Recognition of an XRE Family Transcriptional Regulator by a Minibinder

The target was a transcriptional regulator of the XRE family, possibly a single domain of the full protein.

Target sequence: MKIIKHYTPPSTSDLEALKGKLSKTGNEMAAIAGLSDGRQWRKYTGGASPRELSAQMLFFIAARLSLPEDQLDAIYQQMRELGAEIEFEPGND

Starting binder, 65 residues: PSEEIREILEKAAEVLKSPDAKEVKKYYIFLDTYYAKNSAGFSESVVALFDSYFARFDKRAAADQ

The two are predicted to dock like this:
């Protein structure tokens, strides 16, 4: 297993570029990042002292943007096996 | 707030009345981008004012769903 020795967080410009590429609102970016709302997302992109995105949060975002649904479902199942309770927002089914 | 901010938020109020959901979302994305670029220098009162408009756009987005 690879171990992260050094991590430099994305800049506010990098995060805004991602939002722009996806054509999303801050509220929609918050949902991808596991944040409660766009106000929380904007703490990472703006303000006088922007929060730094942790490697754990970036990993969560990157996995959800890059992995197919079956691989993401396997991760959610592992989280539940580790004792988490997870409820997703209602979909079409 | 500056004249620029006043004009941007006046437009936000106008856009929230639009029946065109695509126009509303487009302006919301603009507002998010403007905030990211400019908010480092905002006073607490200006931040709160933007937060109130973001909440209105979030409510509109939920209604348009």
């Amino acid at each position: 297993m690879k171990i992260i020795k050094h991590y430099t967080p994305p800049s506010t410009s990098d995060l805004e570029a991602l939002k722009g590429k996806l054509s999303k609102t801050g509220n929609e970016m918050a949902a991808i990042a596991g944040l409660s709302d766009g106000r929380q997302w904007r703490k990472y992109t703006g303000g006088a002292s922007p929060r730094e995105l942790s490697a754990q949060m970036l990993f969560f975002i990157a996995a959800r943007l890059s992995l197919p649904e079956d691989q993401l479902d396997a991760i959610y199942q592992q989280m539940r096996e580790l004792g988490a309770e997870i409820e997703f927002e209602p979909g079409n089914d | 707030p500056s004249e620029e901010i006043r004009e941007i938020l006046e437009k936000a109020a106008e856009v929230l009345k639009s029946p065109d959901a695509k126009e509303v979302k487009k302006y919301y994305i603009f507002l998010d981008t403007y905030y990211a670029k400019n908010s480092a220098g905002f006073s607490e009162s200006v931040v709160a004012l933007f937060d109130s408009y973001f909440a209105r756009f979030d409510k509109r987005a939920a209604a348009d769903q």

The site combined helical target residues (Glu16, Lys19, Gly26, Asn27, Glu28, Arg39, Arg42 and Thr45) with two loop segments, Ser23 to Thr25 and Gly46 to Ala48. The binder faced it with its second and third helices. All structures and effects described here came from computation, and none from experiment. Each mutant was built on, and compared with, the best design so far, called the working design. Mutations always refer to the binder.

1. Lys25His/Asp32Ser changed two charged residues of helix 2. Lys25 had rested on target Thr25 and paired with Glu28, while Asp32 had paired with target Arg42 and hydrogen-bonded to the Gly26 backbone. The mutant was predicted to bind far less avidly than the starting design. It could not be placed reliably on the target, perhaps because both salt bridges were removed together.

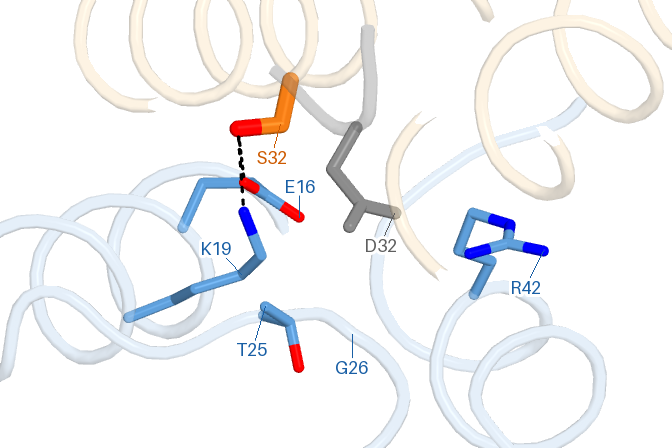
Asp32Ser near target Lys19, Gly26 and Arg42, with the old side chain gray, the new one orange and target residues blue. Dashes in these pictures mark polar contacts in a single prediction; only those that persist from model to model count as bonds in the text.

2. Tyr28His replaced a helix 2 ring that lay against target Thr25. Relative to the working design, it weakened the predicted association. Histidine still met Thr25, and binder Asp51 gained a salt bridge to target Arg42, so the contacts did not explain the loss. The smaller, more polar ring may have covered the threonine less well.

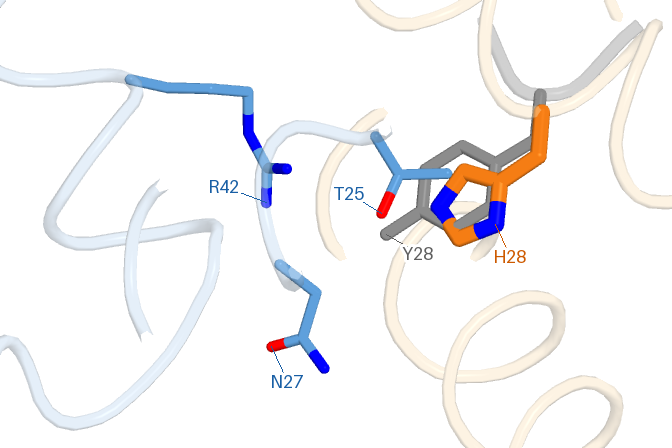
Tyr28His with target Thr25, Asn27 and Arg42.

3. Tyr28Phe/Ala36Gln/Ala40Gln altered the same ring and two helix 2 alanines. Ala36 had sat against target Glu16 and Thr45, and Ala40 had grazed Gly47 and Ala48. The probable effect on binding was a large impairment. No dependable complex emerged. Glutamine may have been too bulky where the helix approached the target closely, although no mutation was isolated.

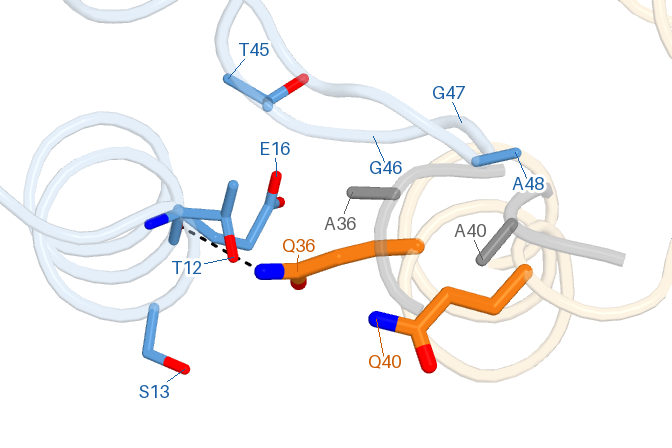
Ala36Gln and Ala40Gln with target Glu16 and Thr45 to Ala48.

4. Ile29Met/Val47Ile/Ala63Glu combined one interface position, where Ile29 of helix 2 touched target Lys24 and Thr25, with two helix 3 positions lacking steady contacts. Weaker binding was computed. Met29 met Ser23 instead, binder Asp32 gained contact with target Lys19, and the helix 3 replacements stayed unengaged. Flexible methionine possibly fitted the loop less snugly than branched isoleucine.

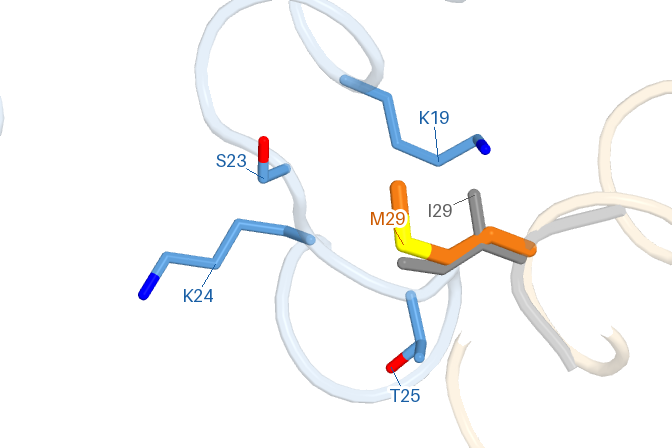
Ile29Met with target Lys19, Ser23, Lys24 and Thr25.

5. Ile29Leu/Ala36Leu put leucine at the positions facing target Lys24 and Thr25, and Glu16 and Thr45, respectively. The mutant was expected to bind much less strongly than the working design. Its placement was uncertain. Crowding at position 36 would fit both this result and the glutamine mutant, but the altered branching at 29 could also have contributed.

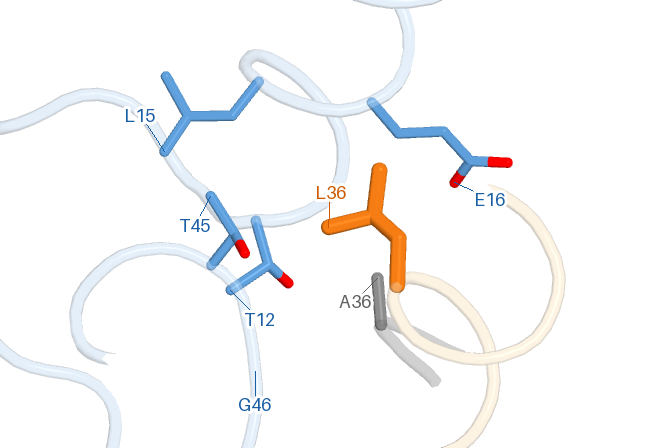
Ala36Leu with target Leu15, Glu16 and Thr45.

6. Lys25Gly/Ala40Ile removed the side chain paired with target Glu28 and enlarged the one skirting Gly47 and Ala48. The modelled complex was far less tight than that of the working design, and had no well-defined arrangement. Glycine forfeited the salt bridge and may have loosened the helix, while isoleucine may have crowded the target loop.

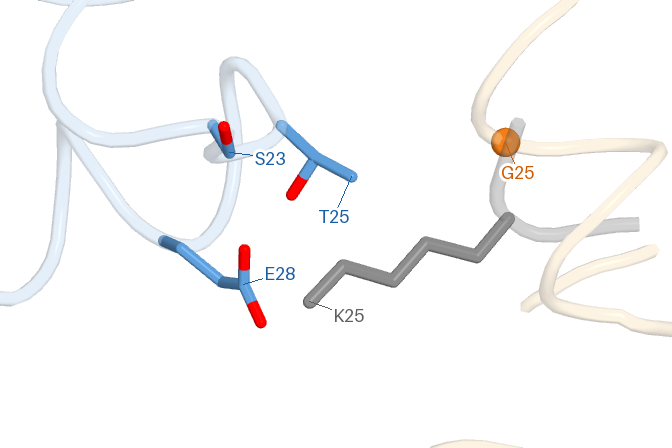
Lys25Gly, laid onto the earlier design's pose, with target Ser23, Thr25 and Glu28.

7. Tyr28Arg/Ala40Phe/Asp51Leu changed the ring against target Thr25, the alanine near Gly47 and Ala48, and a helix 3 aspartate paired with Arg39. This binder was predicted to hold the target much less avidly. No convincing orientation was found. Adding a positive charge and removing a negative one plausibly suited the target's arginines poorly, whatever the bulky phenylalanine contributed.

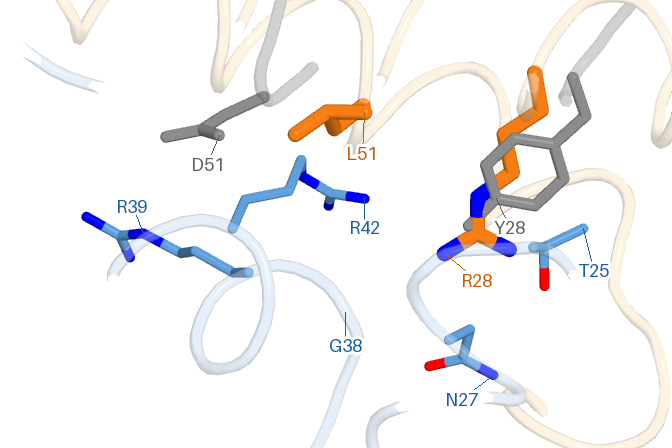
Tyr28Arg and Asp51Leu, laid onto the earlier design's pose, with target Thr25, Arg39 and Arg42.

8. Asp20Ser/Asp32Glu/Ala36Ser involved a loop residue without steady contacts, the aspartate linking target Gly26 and Arg42, and the alanine against Glu16 and Thr45. Together they strengthened the predicted association, and the mutant became the working design. Glu32 kept the old interactions, added a salt bridge to target Lys19, and lay against Lys19 and Thr25. Ser36 retained alanine's contacts and hydrogen-bonded to the Thr45 backbone, binder Thr33 bonded to target Glu16, and Ser20 stayed unengaged. A longer acid and a small hydroxyl both appeared to suit the site, though their shares could not be separated here.

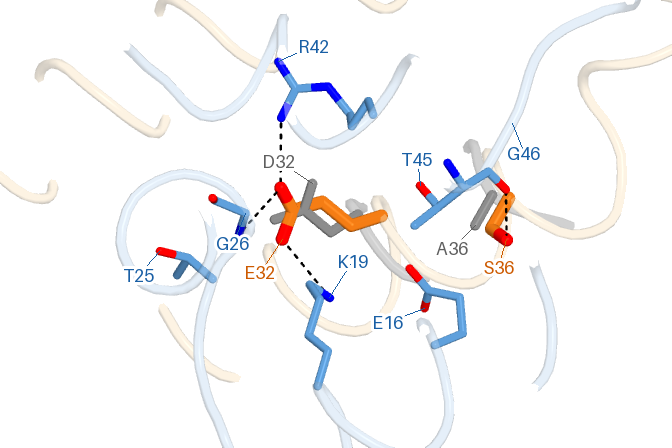
Asp32Glu and Ala36Ser with target Glu16, Lys19, Gly26, Arg42 and Thr45.

9. Asp51Gln/Asp58Glu modified two helix 3 acids. Asp51 by then only brushed target Arg39, and Asp58 lay against Asn27. Binding was probably impaired. Glu58 kept Asn27 and paired with Arg42, but Gln51 merely grazed that arginine, and binder Tyr35 lost contact with it. The new salt bridge apparently did not make up for the lost aromatic contact or the missing charge at 51.

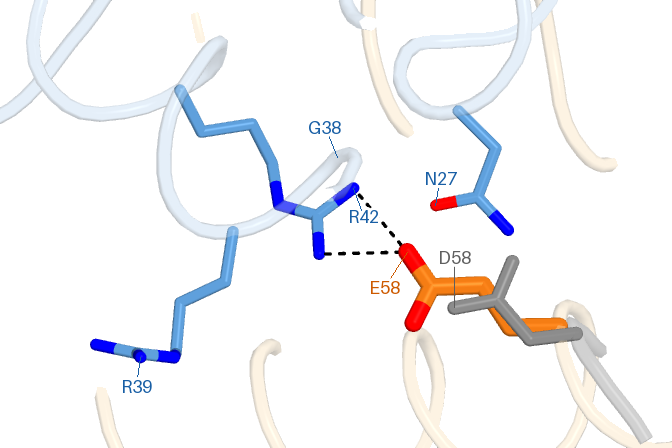
Asp58Glu with target Asn27, Arg39 and Arg42.

10. Ser39Pro/Ala40Leu changed the end of helix 2, where Ser39 hydrogen-bonded to the target Gly47 backbone and Ala40 lightly met Gly47 and Ala48. Much weaker binding was computed. The binder found no trustworthy position. Proline could have distorted the helix, and leucine could have obstructed its approach to the loop.

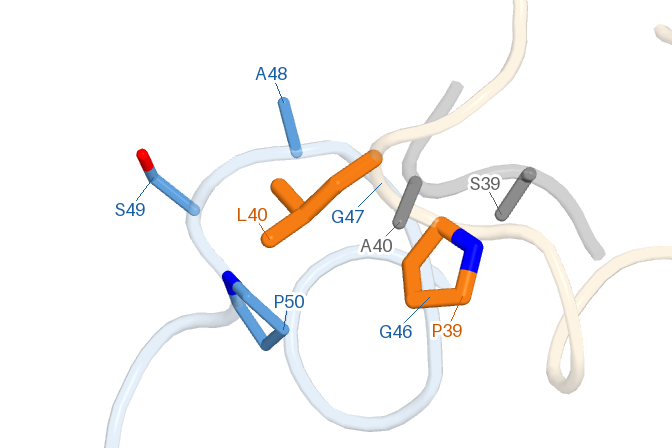
Ser39Pro and Ala40Leu, laid onto the earlier design's pose, with target Gly46 to Pro50.

11. Glu32Asp/Ala40Ser shortened the acid spanning target Lys19, Thr25, Gly26 and Arg42, and added a hydroxyl near Gly47 and Ala48. The mutant was expected to bind far less strongly than the working design. Its binding geometry was unresolved. Reduced reach at 32 was a plausible cause, although the serine could not be excluded.

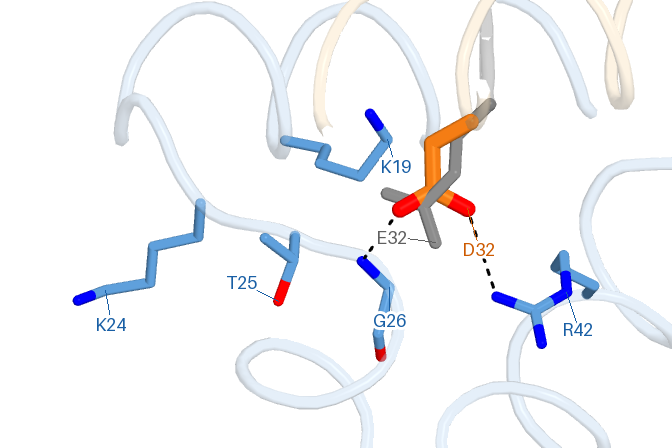
Glu32Asp with target Lys19, Thr25, Gly26 and Arg42.

12. Lys25Arg/Asp51Glu preserved the charges of the lysine that met target Thr25 and Glu28 and the aspartate just reaching Arg39. The modelled complex was much tighter, and both mutations were carried forward. Arg25 kept the Glu28 salt bridge and exchanged the Thr25 contact for a hydrogen bond to the Ser23 backbone. Glu51 lay along Arg39 and paired with Arg42. Arginine's broad hydrogen-bonding group and glutamate's extra methylene probably let each residue engage two partners, but neither was tested alone.

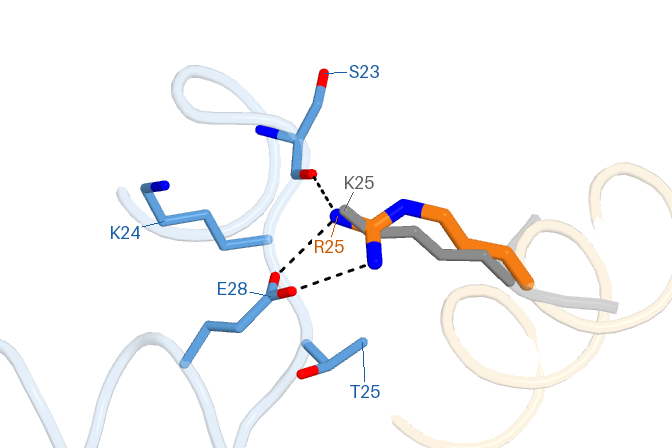
Lys25Arg with target Ser23, Thr25 and Glu28.

13. Ile29Leu/Ser39Lys/Phe54Met altered contacts with target Lys24, the Gly47 backbone and Arg42, respectively. This binder was predicted to associate far less avidly than the working design. It lacked a credible bound arrangement. Losing the helix 3 ring against Arg42 may have mattered, as may adding lysine near an already basic surface.

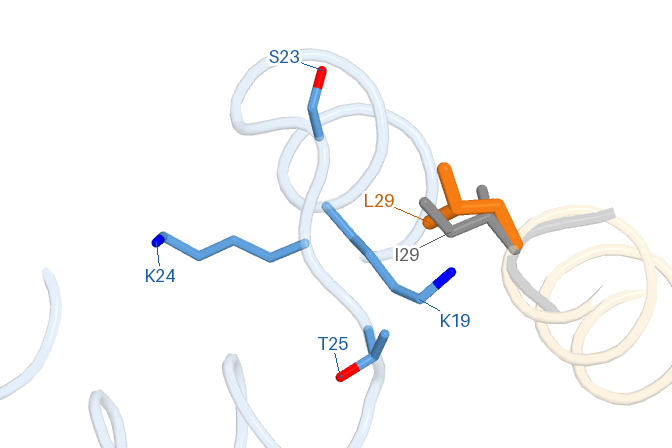
Ile29Leu, laid onto the earlier design's pose, with target Ser23, Lys24 and Thr25.

14. Tyr28Phe/Ile29Phe changed neighbors that touched target Thr25 and Lys24, respectively. The pair greatly weakened the predicted association. Phe28 still met Thr25, and Phe29 spread across Ser23, Lys24 and Thr25, so the contacts offered no explanation. Touching more of the loop evidently did not guarantee a better fit.

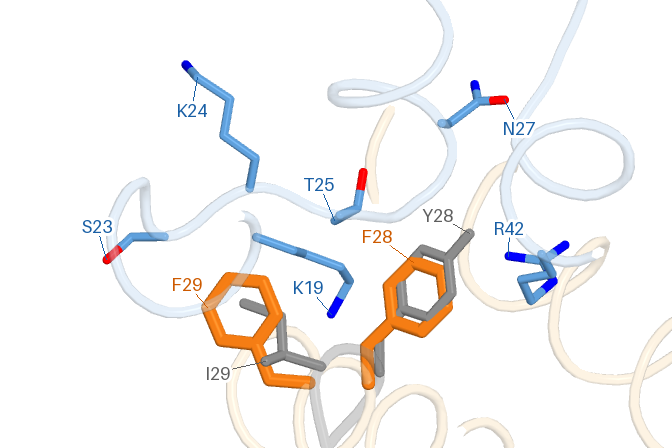
Tyr28Phe and Ile29Phe with target Ser23, Lys24 and Thr25.

15. Ser39Met replaced the hydroxyl bonded to the target Gly47 backbone. Binding was probably improved, and this mutant became the working design. Met39 lay across Gly46 and Gly47, and binder Ala40 settled against Gly47. Binder Ser36 traded its bond to the Thr45 backbone for bonds to the Thr45 and Glu16 side chains, while Thr33 lost its bond to Glu16. Glycines leave the backbone exposed, and a flexible nonpolar chain seemingly used that surface better than serine had.

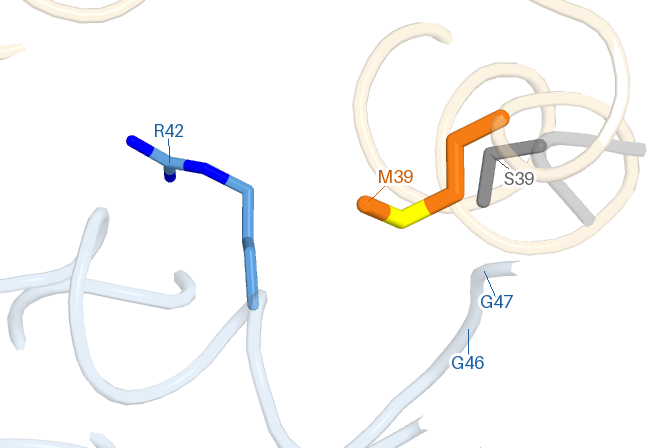
Ser39Met with target Arg42, Gly46 and Gly47.

16. Glu51Lys reversed the charge that lay along target Arg39 and paired with Arg42. Far weaker binding was computed. No reliable complex was obtained. As the only mutation, lysine accounted for the loss, most likely by replacing a salt bridge with repulsion from both arginines.

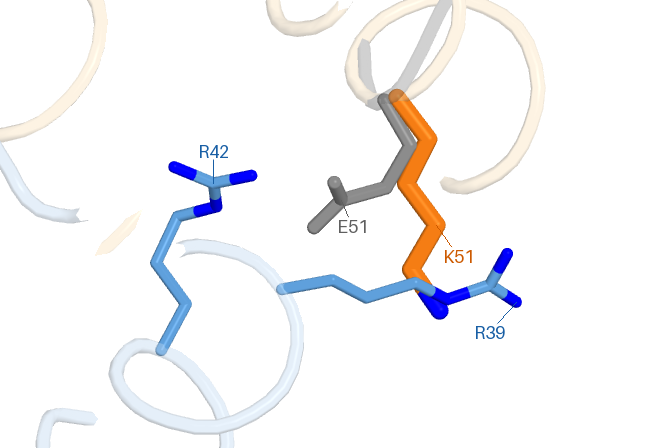
Glu51Lys, laid onto the earlier design's pose, with target Arg39 and Arg42.

17. Glu32Asp, on its own, shortened the acid engaging target Lys19, Thr25, Gly26 and Arg42. The mutant was expected to bind much less strongly. Aspartate kept both salt bridges and the Gly26 hydrogen bond, and binder Thr33 bonded to Lys19. However, position 32 no longer nestled against Lys19 and Thr25, binder Ile29 left Lys24, and Ser36 lost its close fit against Thr45. Glutamate's length therefore seemed to matter for seating the helix, beyond supplying a charge.

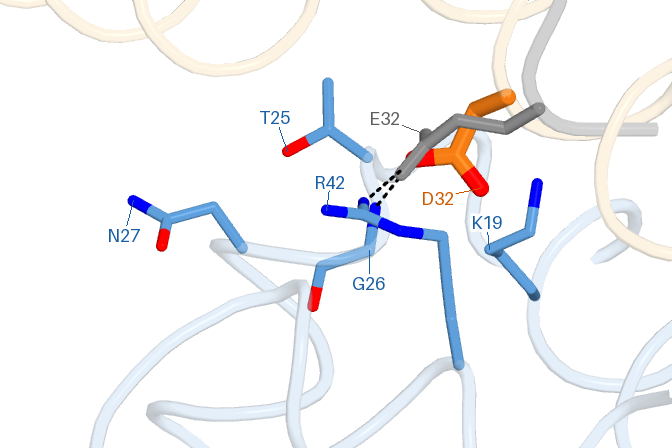
Glu32Asp with target Lys19, Thr25, Gly26 and Arg42.

18. Ile29Glu/Thr33Lys/Glu51Asp changed the contact with target Lys24, a threonine skimming Glu16, and the acid serving Arg39 and Arg42. The modelled complex was far less tight than that of the working design. Its geometry remained uncertain. Lost nonpolar contact at 29, lysine near target Lys19, and shorter reach at 51 were all possible causes.

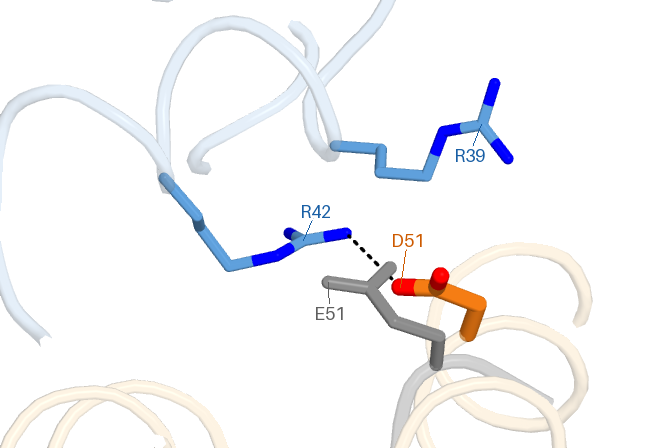
Glu51Asp with target Arg39 and Arg42.

The best design overall was mutant 15, carrying Asp20Ser/Lys25Arg/Asp32Glu/Ala36Ser/Ser39Met/Asp51Glu. It was predicted to bind far better than the starting design, through a confidently modelled interface.

Final sequence: PSEEIREILEKAAEVLKSPSAKEVRKYYIFLETYYSKNMAGFSESVVALFESYFARFDKRAAADQ

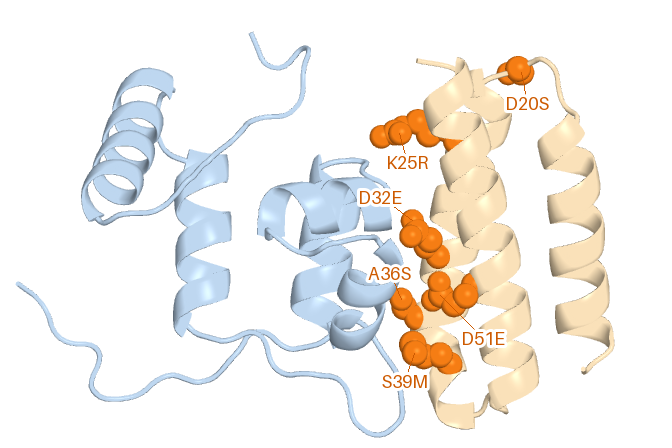
The final complex, with the target pale blue, the binder pale orange and side chains differing from the start as orange spheres.

The predictions favored a binder that surrounded target Arg42 with long acids and aromatic rings. Glutamate at 32 bridged Lys19 and Arg42, glutamate at 51 served Arg39 and Arg42, and Tyr35 and Phe54 lay against Arg42. Toward one edge, they favored arginine at 25 for target Glu28 and Ser23, with Tyr28 and Ile29 against Thr25 and Lys24. Toward the other, they favored a small hydroxyl at 36 for Glu16 and Thr45, methionine at 39 over the glycines, and alanine at 40. Asp58 supplied a contact with target Asn27.

The clearest changes to avoid, each tested alone, were aspartate at 32, lysine at 51 and histidine at 28. Bulky residues at 36 and every replacement of Ile29 or Ala40 were also disfavored, although those appeared only in combinations.